Biochemist: The target is a bacterial NUDIX domain-containing protein. Where does the minibinder sit?

Target: MARSTADPSVKQTAGTLLYRFKKKNLEVLLVHPSGNYNKKSPWSIPKGLPDEGEDLEDAARRETEEETGVTPGDLETLGYVEYTKSRKRVHCFAGPSPKDAAPSCTSWEVDRAEFVVMEDAKKIIHPDQFPLLLRLEDLLNEERPRKSKK

Starting binder: GGNIFRDVLAFVKNLDPDDLAEIEKIFKEIEADLEKEIRKDPSLIPQAREMLVKARKIAVEEGSSDETLALVDKFVENVAKMLDEVEKENQ

Co-folded model of the target and the binder:
Amino acid sequence: MARSTADPSVKQTAGTLLYRFKKKNLEVLLVHPSGNYNKKSPWSIPKGLPDEGEDLEDAARRETEEETGVTPGDLETLGYVEYTKSRKRVHCFAGPSPKDAAPSCTSWEVDRAEFVVMEDAKKIIHPDQFPLLLRLEDLLNEERPRKSKK
Amino acid sequence: GGNIFRDVLAFVKNLDPDDLAEIEKIFKEIEADLEKEIRKDPSLIPQAREMLVKARKIAVEEGSSDETLALVDKFVENVAKMLDEVEKENQ
């Protein structure tokens, strides 16, 4: 946990964790950074820095559309994660993907934008973002009770 | 296909130092690739110098740690020296 709560250099970024169910499999929208030197980089939620005066949810929506072409619908906060080795927070807003979303790379900064099955997402996502996937699962278990009856 | 300068800027914009040794290794790979391209076409030197300025600015704007910025600065210094060498050789 970072102790630089008053440090003005702590960067606040915001992104979305959009999800869908395809043939009962939970999938999440992730992006991969562009270029020949990022091939081994982990995947990330679509995210970026807010513009001047922009609140975090609006930044998350804008960055998602800019990076993936997907326009988010209803969103709910999952809080933030703080990177262990950089002065950066990633605020996350989660929600169901729009019907028939077809992600594409609409920014020079990403070269892949895909819905990834949760099992694989856990393996490839940036390790400091991993807790966001767990928070999404907890949220969805609370809203979508399991077929545990009787 | 892509523009090597854009690929370098994309790498710097996505720096996240969970492995400083890997970052340094990739910077060394970039230095070698840049030298190859610049020696093939020295007219690219002005664009390469602009890329170095942008790379440092991006690393700062992305909130890079002091250790990461040190690697960026070393990279910038190494490439600037190479550009100076090639420029002198082609006069």
């Amino acid at each position: 946990m970072a102790r630089s709560t008053a440090d003005p250099s702590v960067k606040q970024t915001a992104g979305t964790l959009l999800y869908r169910f395809k043939k009962k499999n939970l999938e999440v929208l992730l992006v991969h950074p562009s270029g020949n030197y990022n091939k081994k980089s982990p995947w990330s939620i679509p995210k970026g820095l807010p513009d001047e005066g922009e609140d975090l949810e609006d930044a998350a929506r804008r960055e998602t559309e800019e990076e993936t072409g997907v326009t988010p619908g209803d969103l709910e906060t999952l809080g933030y994660v703080e990177y262990t080795k950089s002065r950066k927070r990633v605020h996350c807003f989660a929600g169901p993907s729009p019907k028939d979303a077809a992600p594409s790379c609409t920014s020079w900064e990403v070269d892949r934008a895909e819905f990834v099955v949760m099992e694989d997402a856990k393996k490839i996502i940036h390790p400091d973002q991993f807790p966001l996937l767990l928070r999404l699962e907890d949220l969805l278990n609370e809203e979508r009770p399991r077929k545990s009856k009787k | 296909g892509g523009n090597i300068f854009r690929d370098v800027l994309a790498f710097v914009k996505n720096l996240d130092p969970d492995d400083l040794a890997e970052i340094e290794k990739i910077f060394k790979e970039i230095e070698a690739d840049l030298e190859k391209e610049i020696r093939k076409d020295p007219s690219l030197i002005p664009q390469a110098r602009e890329m170095l300025v942008k790379a440092r600015k991006i690393a700062v704007e992305e909130g890079s740690s002091d250790e990461t910025l040190a690697l960026v600065d070393k990279f910038v210094e190494n490439v600037a020296k190479m550009l100076d060498e090639v420029e002198k050789e082609n006069q």

Structural biologist: Mostly on the target's loops, around Y37, K85 and W108. All structures and outcomes here are predicted, not measured.

Biochemist: The first trial is V8→F, E22→W and G63→D. Binder V8 and E22 graze target Y37 and K40, while G63 makes a backbone hydrogen bond with target R87. Would binding get stronger?

Structural biologist: No, predicted binding stays about the same. F8 still grazes Y37 and W22 finds no steady partner. D63 trades the R87 bond for a salt bridge to target R3, so gains and losses may cancel.

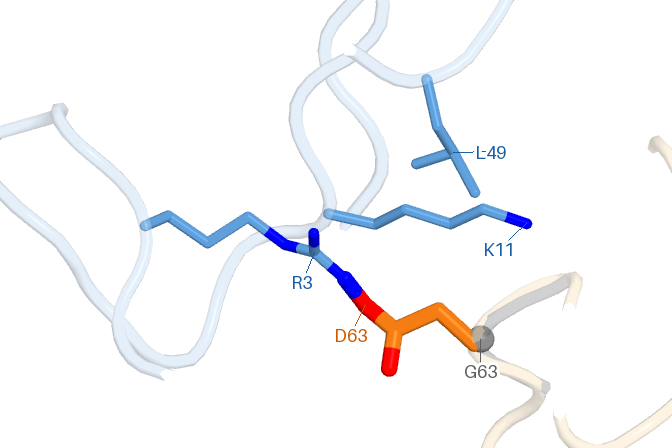
G63→D near target R3, K11 and L49, old binder overlaid on the new pose, with the old side chain gray, the new orange and target residues blue. These views use one predicted model apiece and draw its polar contacts as dashes; only those that persist from model to model count as bonds in the text.

Biochemist: Binder F11 rests against target Y37. Does F11→Y weaken or strengthen the association?

Structural biologist: Neither, in the prediction. Tyrosine keeps that contact, and its hydroxyl apparently adds little.

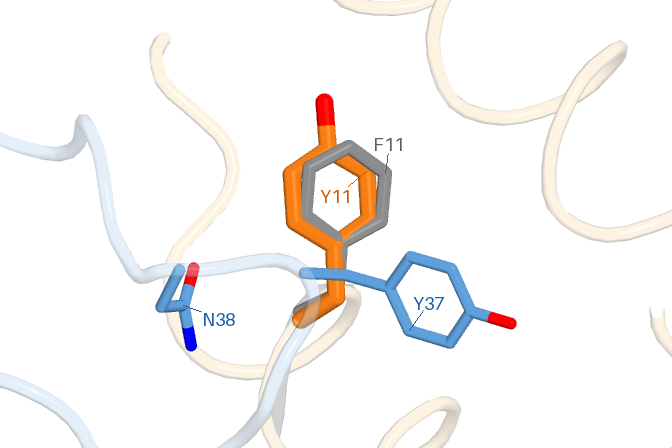
F11→Y beside target Y37 and N38.

Biochemist: I30, in the binder's second helix, also leans on target Y37. Would I30→H disrupt binding?

Structural biologist: Yes, predicted binding falls sharply. Histidine still reaches Y37, but its polar ring probably suits that aromatic surface less than isoleucine does.

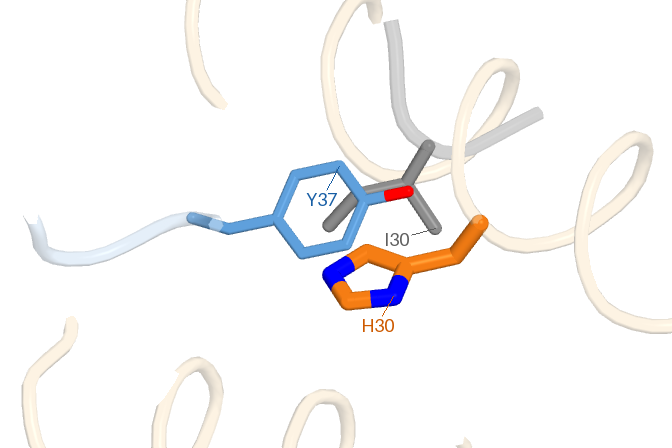
I30→H beside target Y37.

Biochemist: What is your verdict on I4→T with V8→L? Both first-helix residues only brush target Y37.

Structural biologist: Neutral; computed binding is flat. Both replacements remain marginal contacts, and the starting binder is still the best design so far.

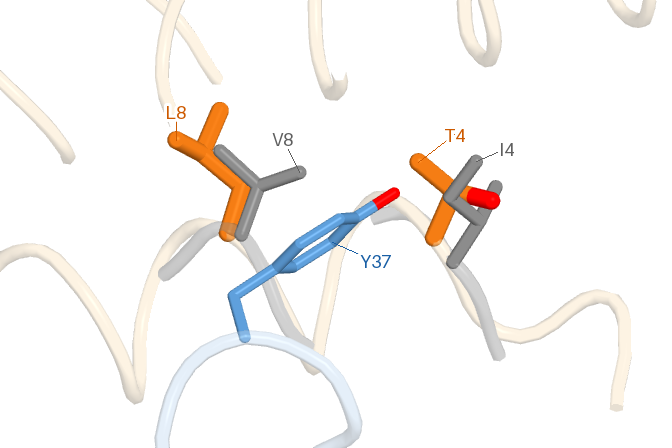
I4→T and V8→L near target Y37.

Biochemist: Should F11→Y with P17→S go into affinity maturation? Binder F11 meets target Y37, and the loop residue P17 meets target K85.

Structural biologist: Yes, the pair is predicted to boost binding, and both carry forward. Y11 keeps Y37, while S17 skims target H126. Since F11→Y alone was neutral, losing proline may help by relaxing the loop, though the contacts don't explain the gain.

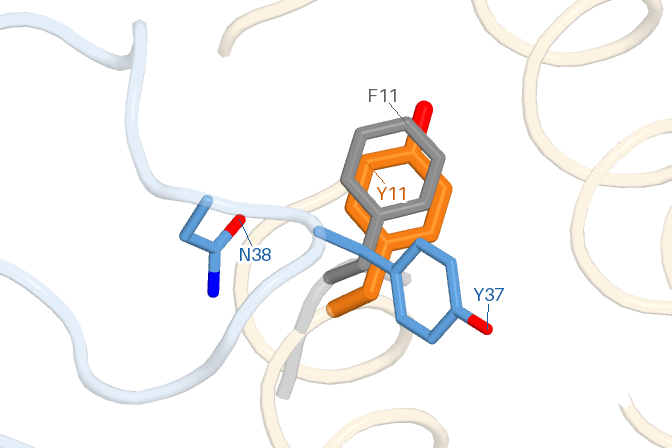
F11→Y beside target Y37 and N38.

Biochemist: Take D7→T, A10→Y and I26→F. Binder D7 hydrogen-bonds to target N36, A10 sits against target S34, and I26 against target Y37. Stronger or weaker?

Structural biologist: Predicted to be much weaker, with no reliable placement of the binder. A lost hydrogen bond or crowding by the new rings could be responsible; the changes can't be separated.

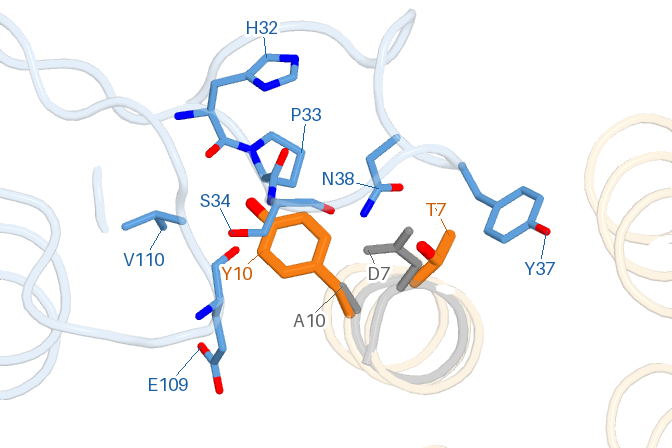
A10→Y and D7→T overlaid on the earlier pose, near target S34, Y37 and N38.

Biochemist: Would I4→K, E61→W and E62→A strengthen binding? Binder I4 and E61 graze target Y37 and L49, and E62 has a backbone hydrogen bond with target K11.

Structural biologist: No, the model has it weakening. K4 and W61 make fuller contact with those partners, and A62 has a backbone bond with target K88. Removing acids near these lysines may outweigh the extra packing.

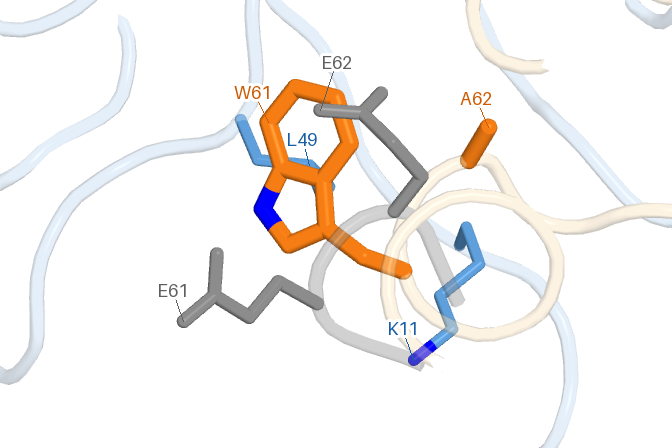
E62→A and E61→W near target K11 and L49.

Biochemist: Binder N14 touches target P33 and hydrogen-bonds to target N38; E61 and E62 are as before. Do N14→S, E61→A and E62→D weaken or strengthen the association?

Structural biologist: They are predicted to weaken it. S14 keeps both interactions, but A61 and D62 make only glancing contacts, and binder K13 loses its salt bridge to target E109. The shorter side chains may lack reach.

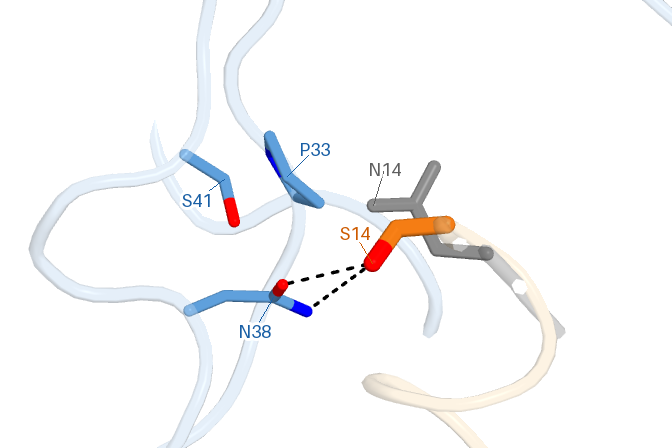
N14→S near target P33, N38 and S41.

Biochemist: Would L9→F, Y11→G and K13→M disrupt binding? In the first helix, L9 lies against target W108, Y11 against target Y37, and K13 pairs with target E109.

Structural biologist: Yes, severely, by prediction. F9 and M13 touch W108, but the salt bridge is gone, G11 hardly reaches Y37, and binder I26 loses Y37 too. Glycine may also loosen the helix.

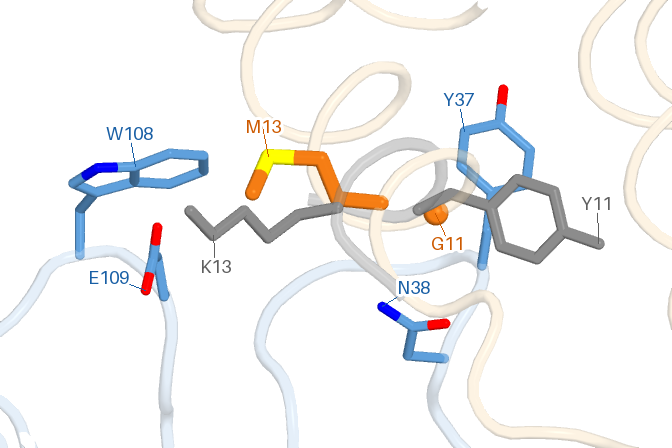
K13→M and Y11→G near target Y37, N38, W108 and E109.

Biochemist: And your verdict on V8→R with E29→I? Binder V8 brushes target Y37, while E29 has no steady partner.

Structural biologist: Unfavourable; modelled binding goes down. R8 lies against Y37 and hydrogen-bonds to it, and I29 grazes it. Those added contacts don't explain the decline.

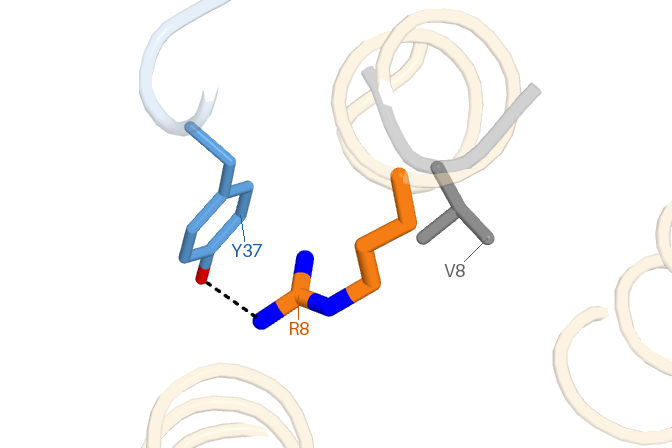
V8→R beside target Y37.

Biochemist: Should N3→G, V8→T and S65→L go into maturation? The binder's loop residues N3 and S65 have no steady partners, and V8 skims target Y37.

Structural biologist: Yes, they are expected to boost binding, and all join the best design so far. G3 and T8 add no contacts, but L65 settles against target K85, S86 and R87. Binder G63 and S64 make backbone bonds with R87, and E62 pairs with target K88. Leucine plausibly anchors this loop, though it isn't tested alone.

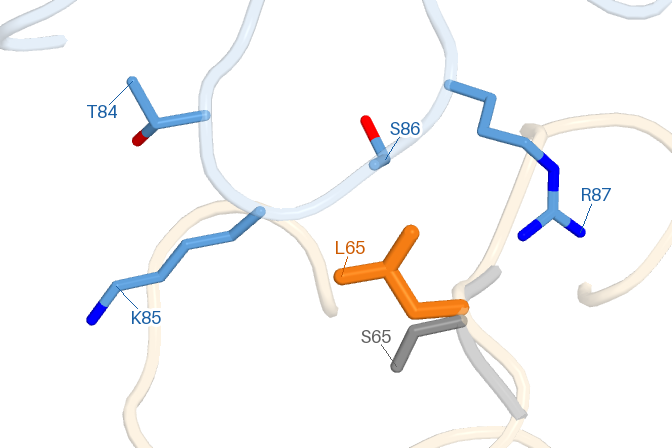
S65→L near target K85, S86 and R87, old binder overlaid on the new pose.

Biochemist: D18, in the loop after the binder's first helix, now just grazes target K85. Would D18→Y give a stronger or weaker binder?

Structural biologist: Stronger, as modelled, so it is kept. Y18 hydrogen-bonds to target N38 and rests on target S41, and binder N14 also gains a bond to N38. A long ring with a polar tip seems suited to this polar loop.

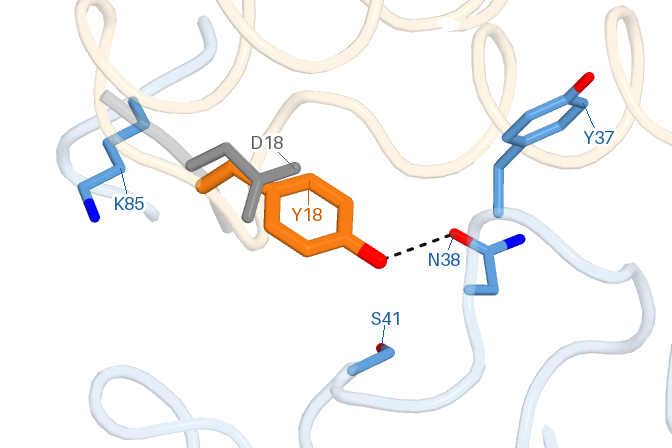
D18→Y near target Y37, N38, S41 and K85.

Biochemist: R6, in the binder's first helix, lies against target W108. Would R6→Y strengthen binding?

Structural biologist: No, predicted binding is little changed. Y6 only brushes W108, suggesting that close contact here matters little.

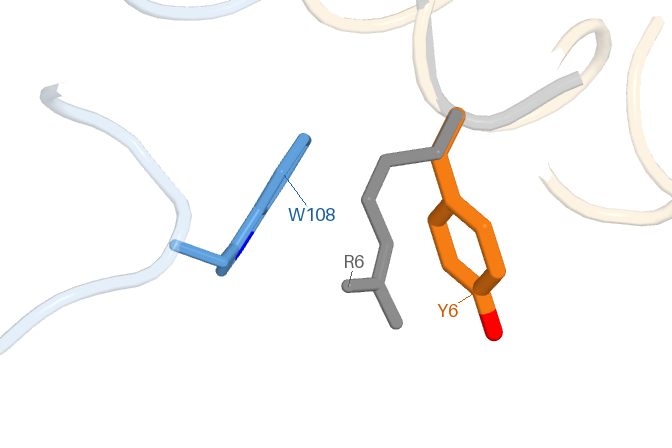
R6→Y beside target W108.

Biochemist: Do Y18→I and E62→N weaken or strengthen the association? Binder Y18 engages target N38 and S41, and E62 pairs with target K88.

Structural biologist: They weaken it in the model. Both replacements make only light contacts, and binder N14 lets go of N38. Isoleucine has no hydroxyl and asparagine no charge, so either loss could matter.

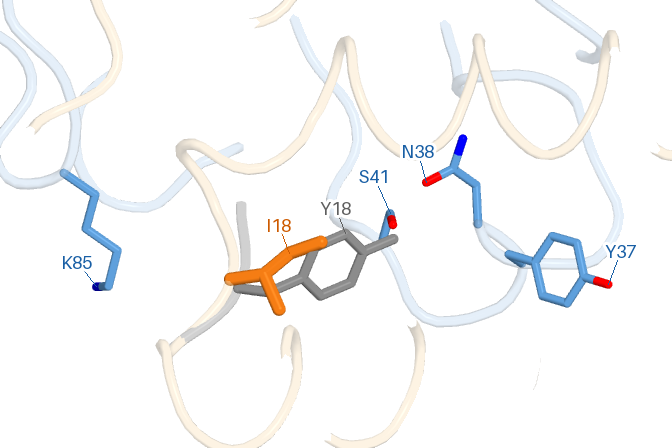
Y18→I near target Y37, N38, S41 and K85.

Biochemist: Binder L65 covers target K85, S86 and R87. Would L65→F disrupt binding?

Structural biologist: No, predicted binding looks undisturbed. Phenylalanine covers the same stretch, so either hydrophobic shape appears to serve. Leucine stays.

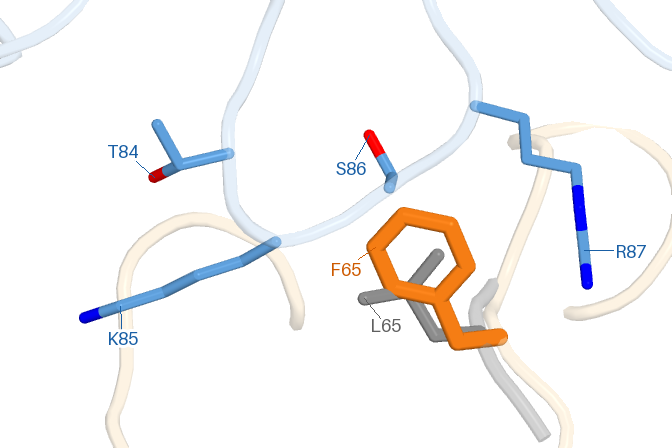
L65→F against target K85, S86 and R87.

Biochemist: What about S17→V with E62→K? Binder S17 now touches target P42, and E62 has its salt bridge to target K88.

Structural biologist: Unfavourable; computed binding drops. V17 touches P42 and target H126, but K62 brings positive charge near target K47 and K88. Repulsion is plausible, though binder D16 and S64 also lose backbone bonds.

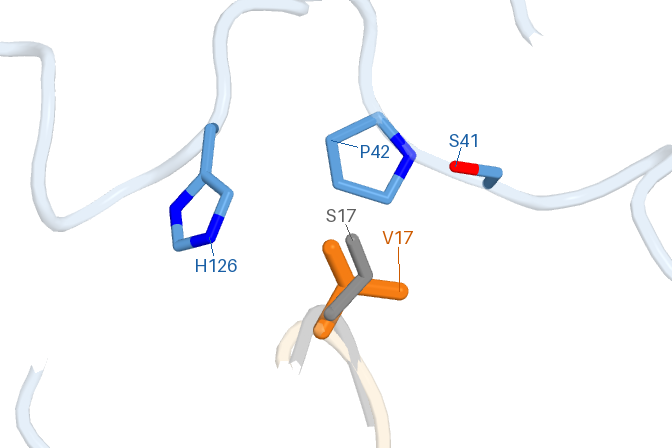
S17→V near target S41, P42 and H126.

Biochemist: Which design is best overall?

Structural biologist: The one carrying N3→G, V8→T, F11→Y, P17→S, D18→Y and S65→L. Its predicted binding is far better than the starting binder's, with a confidently modelled interface.

Its sequence: GGGIFRDTLAYVKNLDSYDLAEIEKIFKEIEADLEKEIRKDPSLIPQAREMLVKARKIAVEEGSLDETLALVDKFVENVAKMLDEVEKENQ

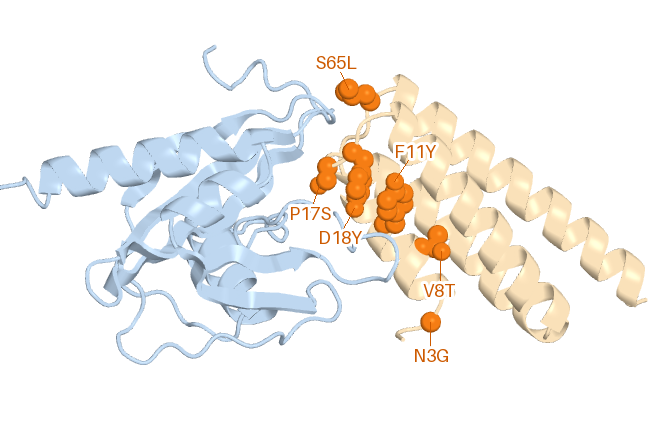
The final complex, with the target pale blue, the binder pale orange and side chains that differ from the start as orange spheres.

Biochemist: So what does this target want from a binder?

Structural biologist: The predictions favour surrounding target Y37 with an aromatic at binder position 11 and isoleucines at 26 and 30, with D33 hydrogen-bonding to it. Target N36, N38 and S41 suit polar partners: binder D7, N14 and especially Y18. Along target K85 to K88, they favour leucine or phenylalanine at 65, backbone bonds from 63 and 64, and acids at 16, 62 and 66. With tyrosine at 11, serine does better than proline at 17.

Avoid histidine at 30. Be wary of glycine at 11, bulky rings at 10 and 26, and replacing E62, especially with a positive charge, though these come only alongside other changes. Extra contact with Y37 from positions 4 or 8 brings no predicted gain in these trials.